The target was apolipoprotein D from Decapoda, with the sequence: MRFLIATCLLAAVCHGQYVKPGPCPEFTTKLDFEIPPYMGKWYEYARFTTPDQTGQTCNYAEYADNGNGTVAVHNAGLEADGTYSEIYGWVEPSDVGGALLLHLNGVPVVGDYNVLDTDYEGYASVYSCQALLGLGHVEQAWILARTPALEQNKIDAAAAAFTNFGIDVNQFMATPQENCVFP

The starting design was a 72-residue minibinder: SQAQFDQQEANMREEFDAILEYLVEEYGLDEDEREELKAKLDAIFEALMAKARIIFDEAGGNMMAVNQILLS

Backbone model:
Amino acid sequence: MRFLIATCLLAAVCHGQYVKPGPCPEFTTKLDFEIPPYMGKWYEYARFTTPDQTGQTCNYAEYADNGNGTVAVHNAGLEADGTYSEIYGWVEPSDVGGALLLHLNGVPVVGDYNVLDTDYEGYASVYSCQALLGLGHVEQAWILARTPALEQNKIDAAAAAFTNFGIDVNQFMATPQENCVFP
Amino acid sequence: SQAQFDQQEANMREEFDAILEYLVEEYGLDEDEREELKAKLDAIFEALMAKARIIFDEAGGNMMAVNQILLS
Repeated sequence: MRFLIATCLLAAVCHGQYVKPGPCPEFTTKLDFEIPPYMGKWYEYARFTTPDQTGQTCNYAEYADNGNGTVAVHNAGLEADGTYSEIYGWVEPSDVGGALLLHLNGVPVVGDYNVLDTDYEGYASVYSCQALLGLGHVEQAWILARTPALEQNKIDAAAAAFTNFGIDVNQFMATPQENCVFP
Repeated sequence: SQAQFDQQEANMREEFDAILEYLVEEYGLDEDEREELKAKLDAIFEALMAKARIIFDEAGGNMMAVNQILLS
């Protein structure tokens, strides 16, 4: 009975949209990642879908060097009803280039921010993964762009950063970036 | 918002329930095996949603925080 149940959980095939089978994929971040050229504004070109399904649009991030080894973070977007939504925080580097820790103001839980690839001037491929021990994993991914639209060769490069590690890009949805009206 | 959080919880509950029924059918689990598997899946679900609740509450009800931290 226990061996069958453990085998079932280890062999779980993802039939849900958000829970994936097996451990988090083994990936390598951009080890030569540099903070200064990464600063400034990034539009969210695409994201993995999320279970709340509320459909934010016009998402963007702004990054600025705090001067103390951390990066100030401003994440914003529009709710489906046009309501402005924003959150502030910071990221700090880890001992591994491109692997950063995301802190949101007032939130005691720390997230991971893994830059898989970026050319700093066009796109960034960002990945996060949490193991659900005994079942599988949940994951998030973003394709960020310096402009609201991204040319095809940059889209292809951004997607390749994920597929190089076996991360399924079919969960990406394009983030609408038209008619963005901010307060 | 609370409505967005409730939707996420409902959709994740539905997903965990679907995983249970898939595994029951795929491996031909009897009722005792099904109940043991359900208990394990429920524990994982409750731990995940408890973490989500903390993030949600401390972020002032902003799902942006939940989606950026919990799923990362």

The site comprised a group of target strands and their neighbouring loops. Binder helix 1 lay against the target's N-terminal segment around Tyr18 and the loop carrying Pro51 and Asp52, while helix 2 ran past target Leu135 and Pro108. The short helix 3 and the binder's tail reached strand residues including Asn75, Leu102 and Val138. All structures and binding effects described here were computed, and none was measured.

The first step, Q7K, outperformed the starting design in silico. In helix 1, Gln7 had rested against target Asp52, whereas lysine reached both Asp52 and Gln53. A positive charge beside the aspartate plausibly suited this loop, although no salt bridge appeared. Elsewhere, binder Lys51 gained contact with target Val109, and some contacts near the target's N terminus lapsed. This variant became the working design.

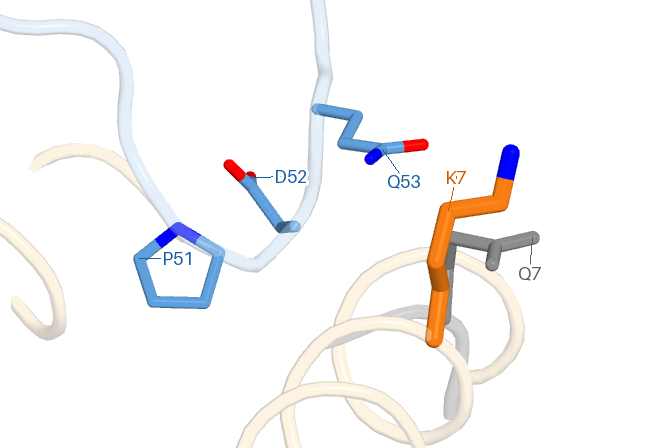
Q7K beside target Pro51, Asp52 and Gln53, with the old side chain in gray, the new one in orange and target residues in blue. Each close-up shows one of several predicted models, with close polar atoms joined by dashes; the text follows the consensus of the predictions, so the two can differ.

L71A was expected to hurt binding greatly. Leu71, in the binder's tail, had leaned on target Val138, and with alanine the binder could not be placed reliably. In this background, the larger hydrophobic side chain may have helped seat the tail against the strand. Leucine was retained.

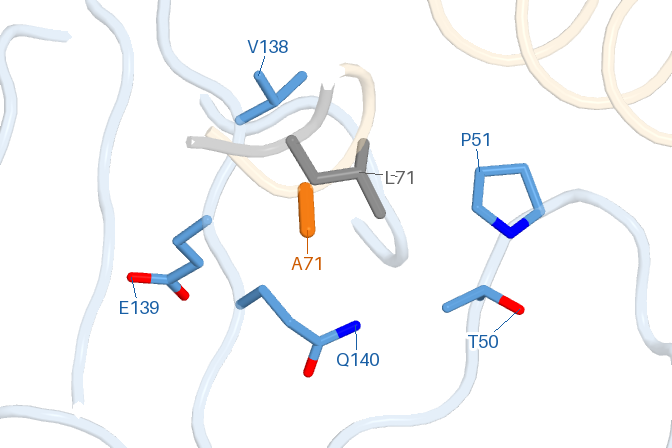
L71A laid onto the earlier design's pose, near target Val138, Glu139 and Gln140.

With A18Y, the variant underperformed the working design in silico. Ala18 in helix 1 had only grazed target Ala12 and Val13, while tyrosine lay against His15 and Gly16. Nearby, binder Glu15 gained a hydrogen bond to the target's Gly16 backbone but lost its packing against Gln17. The ring may have disturbed the local fit despite adding contact, and it was not kept.

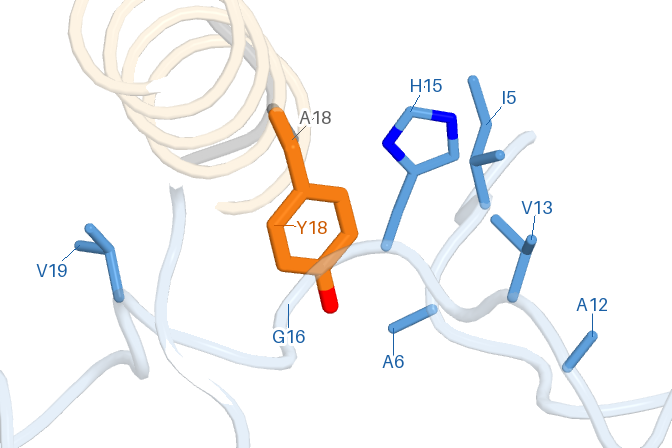
A18Y with target Ala12, Val13, His15 and Gly16.

The next step, I19L, was expected to help binding substantially. Ile19 in helix 1 had touched target Val19, Lys20 and Pro21; leucine touched only Pro21, and binder Glu25 came into contact with target Val13. These contacts did not explain so large a gain, though leucine's greater preference for helices may have contributed. I19L joined Q7K in the working design.

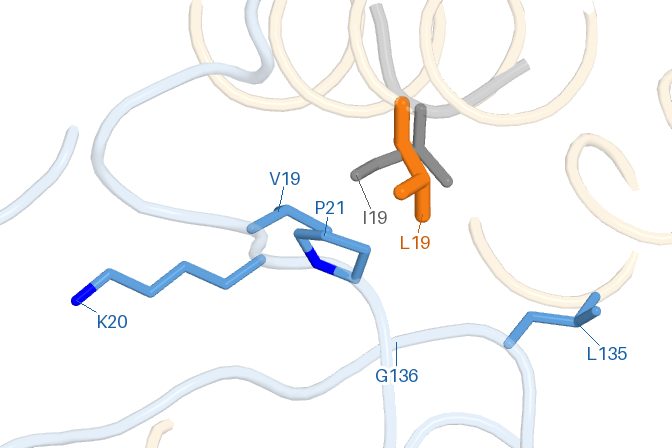
I19L with target Val19, Lys20 and Pro21.

E58G left predicted binding essentially unchanged. Glu58, late in helix 2, had lain against target Val107 and Pro108, whereas glycine scarcely reached that loop. The glutamate side chain therefore seemed to contribute little, and the edit was not carried forward.

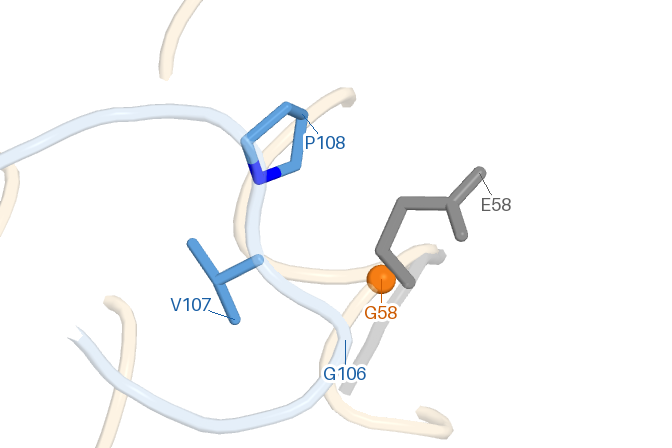
E58G with target Gly106, Val107 and Pro108.

The pair E58Y/A65M underperformed markedly in silico. Tyr58 gave up target Pro108, spread along Asn105, Gly106 and Val107, and hydrogen-bonded to the Asn105 backbone. In helix 3, Met65 pressed against target Ile87, which alanine had only brushed. Meanwhile, binder Lys7, Gln8 and Ile55 lost contact with target Gln53, Pro51 and Val107, respectively. Added bulk may have strained the wider interface, but neither edit could be blamed separately, and both were dropped.

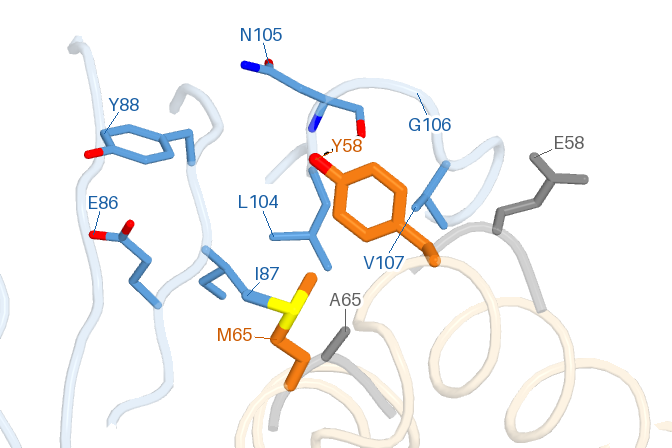
E58Y/A65M with target Ile87, Asn105, Gly106 and Val107.

E58K was expected neither to help nor to hurt. Lysine met target Val107 and Pro108 just as glutamate had, suggesting that this uncharged patch was indifferent to the sign of a neighbouring charge. The working design kept Glu58.

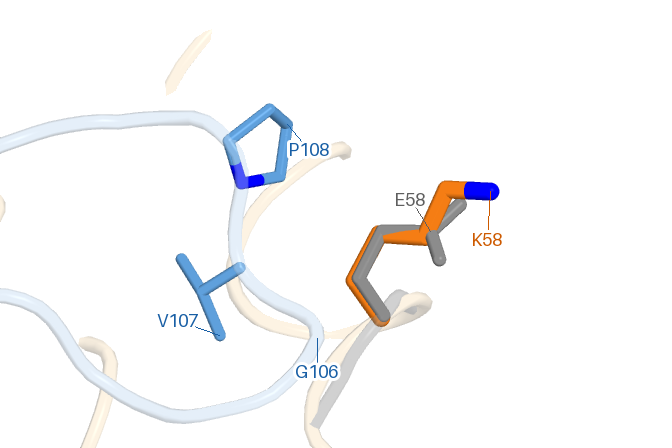
E58K with target Gly106, Val107 and Pro108.

L71A, now tried with Leu19 present, again underperformed by a wide margin in silico. Removing the leucine that met target Val138 left no dependable model of the complex. The edit at binder position 19 apparently could not compensate, and Leu71 stayed.

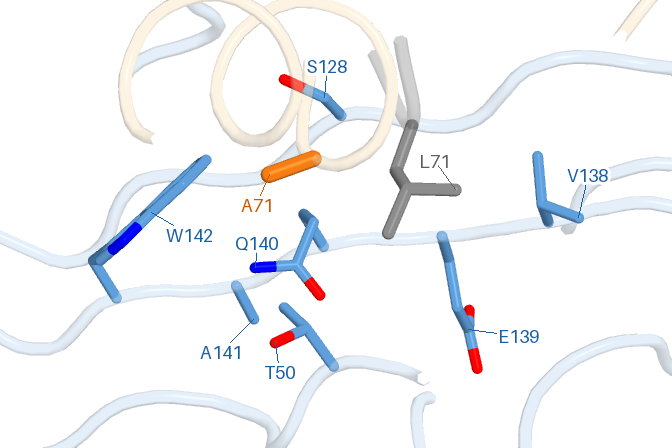
L71A laid onto the earlier design's pose, near target Ser128, Val138, Gln140 and Trp142.

Together, Q8R/I44Y were expected to hurt binding severely. In helix 1, Gln8 had rested on target Pro51 and Asp52; arginine instead touched Tyr18 and formed a salt bridge with Asp52. In helix 2, Tyr44 kept isoleucine's contacts with target Leu132 and Leu133. The binder shifted, however, and target Pro51 lost both its backbone hydrogen bond with binder Asn11 and its contact with binder Met12. The salt bridge apparently did not offset this rearrangement, which could not be assigned to either edit alone. Neither was kept.

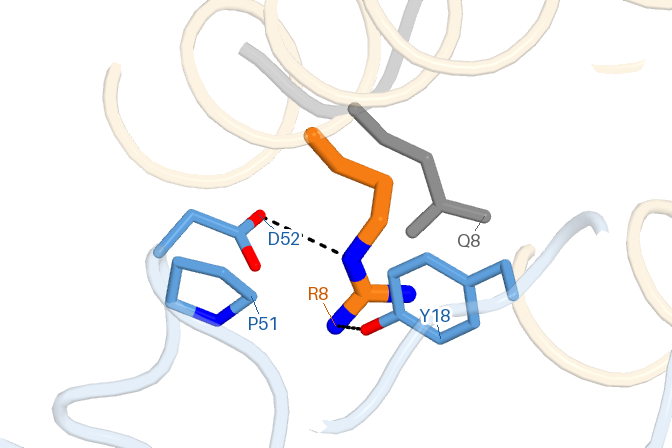
Q8R with target Tyr18, Pro51 and Asp52.

E15I greatly underperformed the working design in silico. Glu15 in helix 1 had nestled against the target's N-terminal segment, hydrogen-bonding to the backbone of Gln17, Tyr18 and Val19. An isoleucine side chain cannot form such bonds, which probably explained why the variant had no reliable placement. It was set aside.

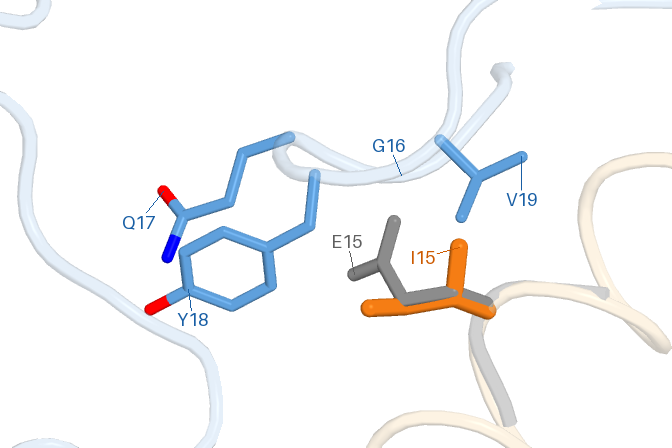
E15I laid onto the earlier design's pose, beside target Gly16, Gln17, Tyr18 and Val19.

E15L was likewise expected to hurt binding greatly, and its position on the target was also uncertain. Because leucine suits helices well, the shared outcome pointed to the loss of glutamate's hydrogen bonds more than to helix stability. Binder Glu15 was retained.

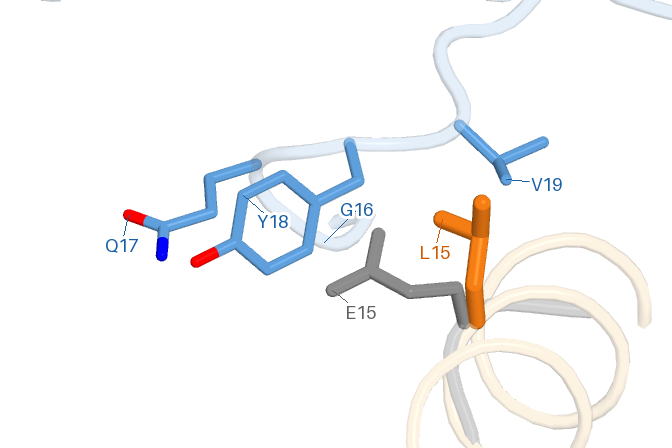
E15L laid onto the earlier design's pose, beside target Gly16, Gln17, Tyr18 and Val19.

I69V performed about as well as the working design in silico. Ile69 in helix 3 had occupied a hydrophobic patch formed by target Leu102, Leu104, Val109, Val110 and Gly111. Valine lost Leu102 and Gly111 but held the rest, which seemed sufficient. Isoleucine remained in place.

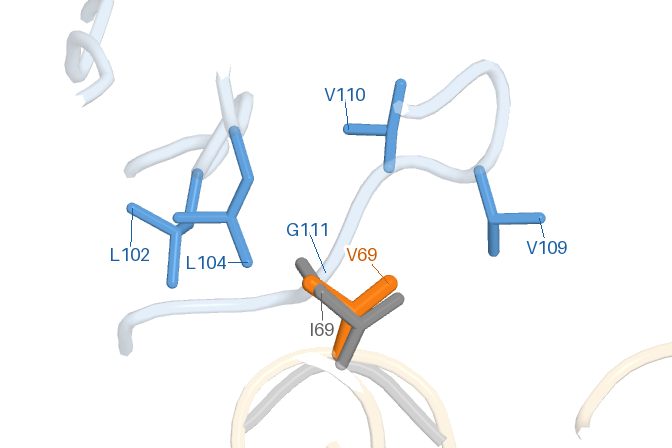
I69V with target Leu102, Leu104, Val109, Val110 and Gly111.

No appreciable change was predicted for E25H. Late in helix 1, both glutamate and histidine touched target Val13, a nonpolar contact that presumably had no need of a negative charge. The edit was not adopted.

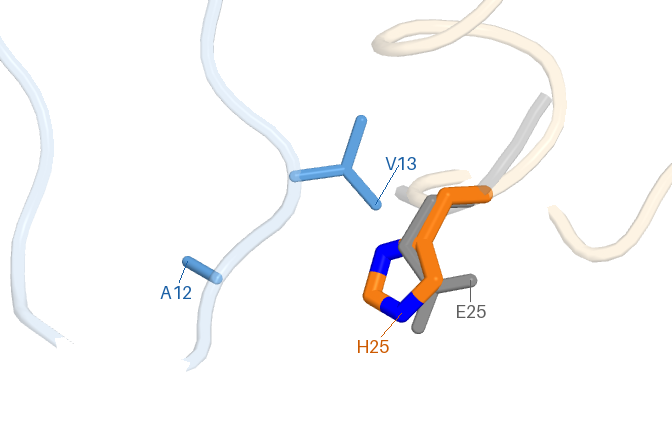
E25H with target Ala12 and Val13.

I44V was also roughly neutral in silico. Valine preserved the contacts of Ile44 with target Leu132 and Leu133, so a slightly smaller aliphatic group appeared adequate on this face of helix 2. The working design kept isoleucine.

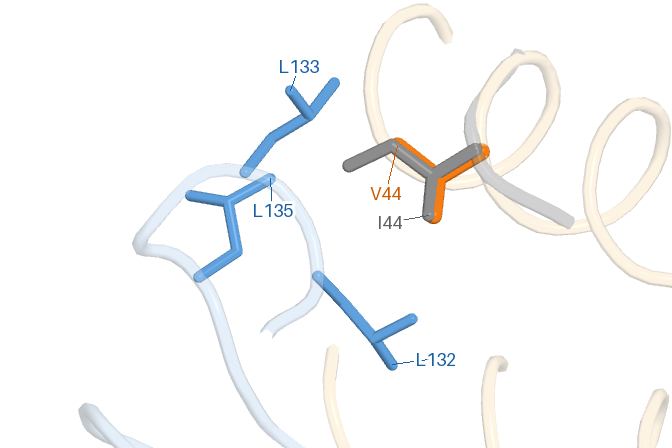
I44V with target Leu132, Leu133 and Leu135.

L41I made little difference to expected binding. Leu41 in helix 2 had sat against target Leu135, which isoleucine hardly reached. Binder Ile44 picked up contact with that same leucine, perhaps compensating. Leu41 was retained.

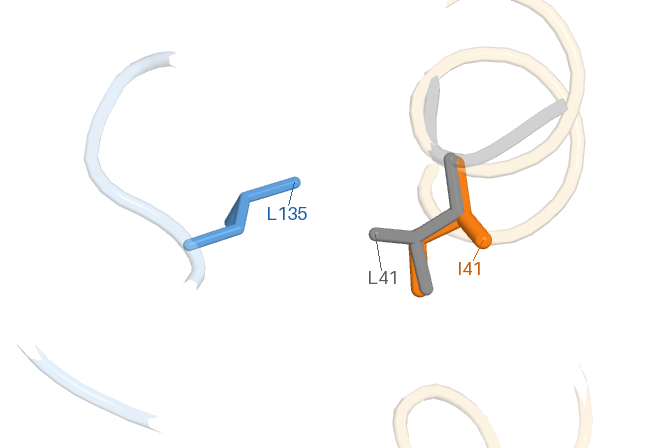
L41I with target Leu135.

Q8F/L71A outperformed the working design in silico. Phe8 kept glutamine's contacts with target Pro51 and Asp52, offering an aromatic face of the kind that often pairs well with proline. Ala71 still touched target Val138 and also reached Glu139, while its backbone hydrogen-bonded to Ser128 and to the backbone of Cys129. Nearby, binder Ile69 lost target Val110. Since L71A alone had fared far worse in the same background, Q8F evidently changed its consequences, perhaps by steadying the binder enough for the slimmer tail to settle against the strand. Q8F was never tried alone, so whether alanine added anything remained unresolved. Both edits were kept.

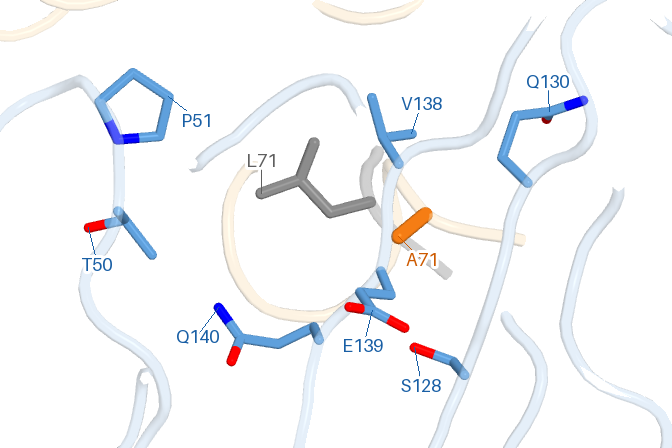
L71A with target Ser128, Gln130, Val138 and Glu139.

The best design overall was Q7K/Q8F/I19L/L71A, which far outperformed the start in silico and had a confidently predicted interface. Its sequence was: SQAQFDKFEANMREEFDALLEYLVEEYGLDEDEREELKAKLDAIFEALMAKARIIFDEAGGNMMAVNQILAS

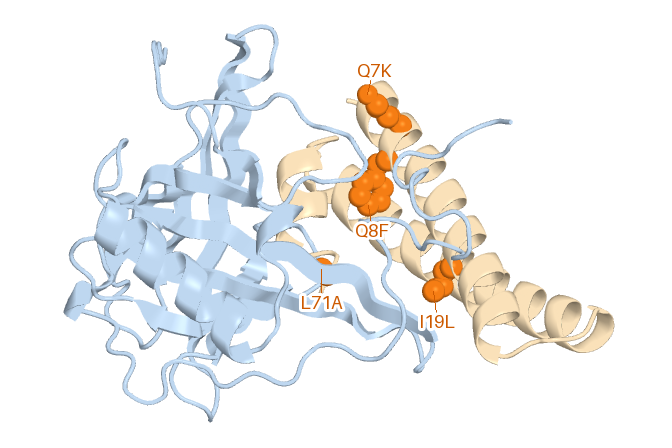
The whole final complex, with the target in pale blue, the binder in pale orange and side chains that differ from the start as orange spheres.

Taken together, the predictions favored a binder anchored through helix 1: glutamate at position 15 to hydrogen-bond to the target backbone from Gln17 to Val19, leucine at 19 against target Pro21, and lysine at 7 beside the Asp52 and Gln53 loop. They also favored phenylalanine at 8 against target Pro51, paired with alanine at 71; without Phe8, the tail was far better served by leucine against target Val138. Aliphatic side chains at binder positions 41, 44 and 69 met hydrophobic patches and tolerated modest changes of shape, while positions 25 and 58 tolerated changes of charge. Binder Asn11, Lys51, Asn62, Asn67 and Gln68 supplied further modelled hydrogen bonds but were not varied. The predictions disfavored aliphatic replacements for Glu15, tyrosine at 18, and the bulkier pairs E58Y/A65M and Q8R/I44Y, in which new local contacts came with losses elsewhere in the interface.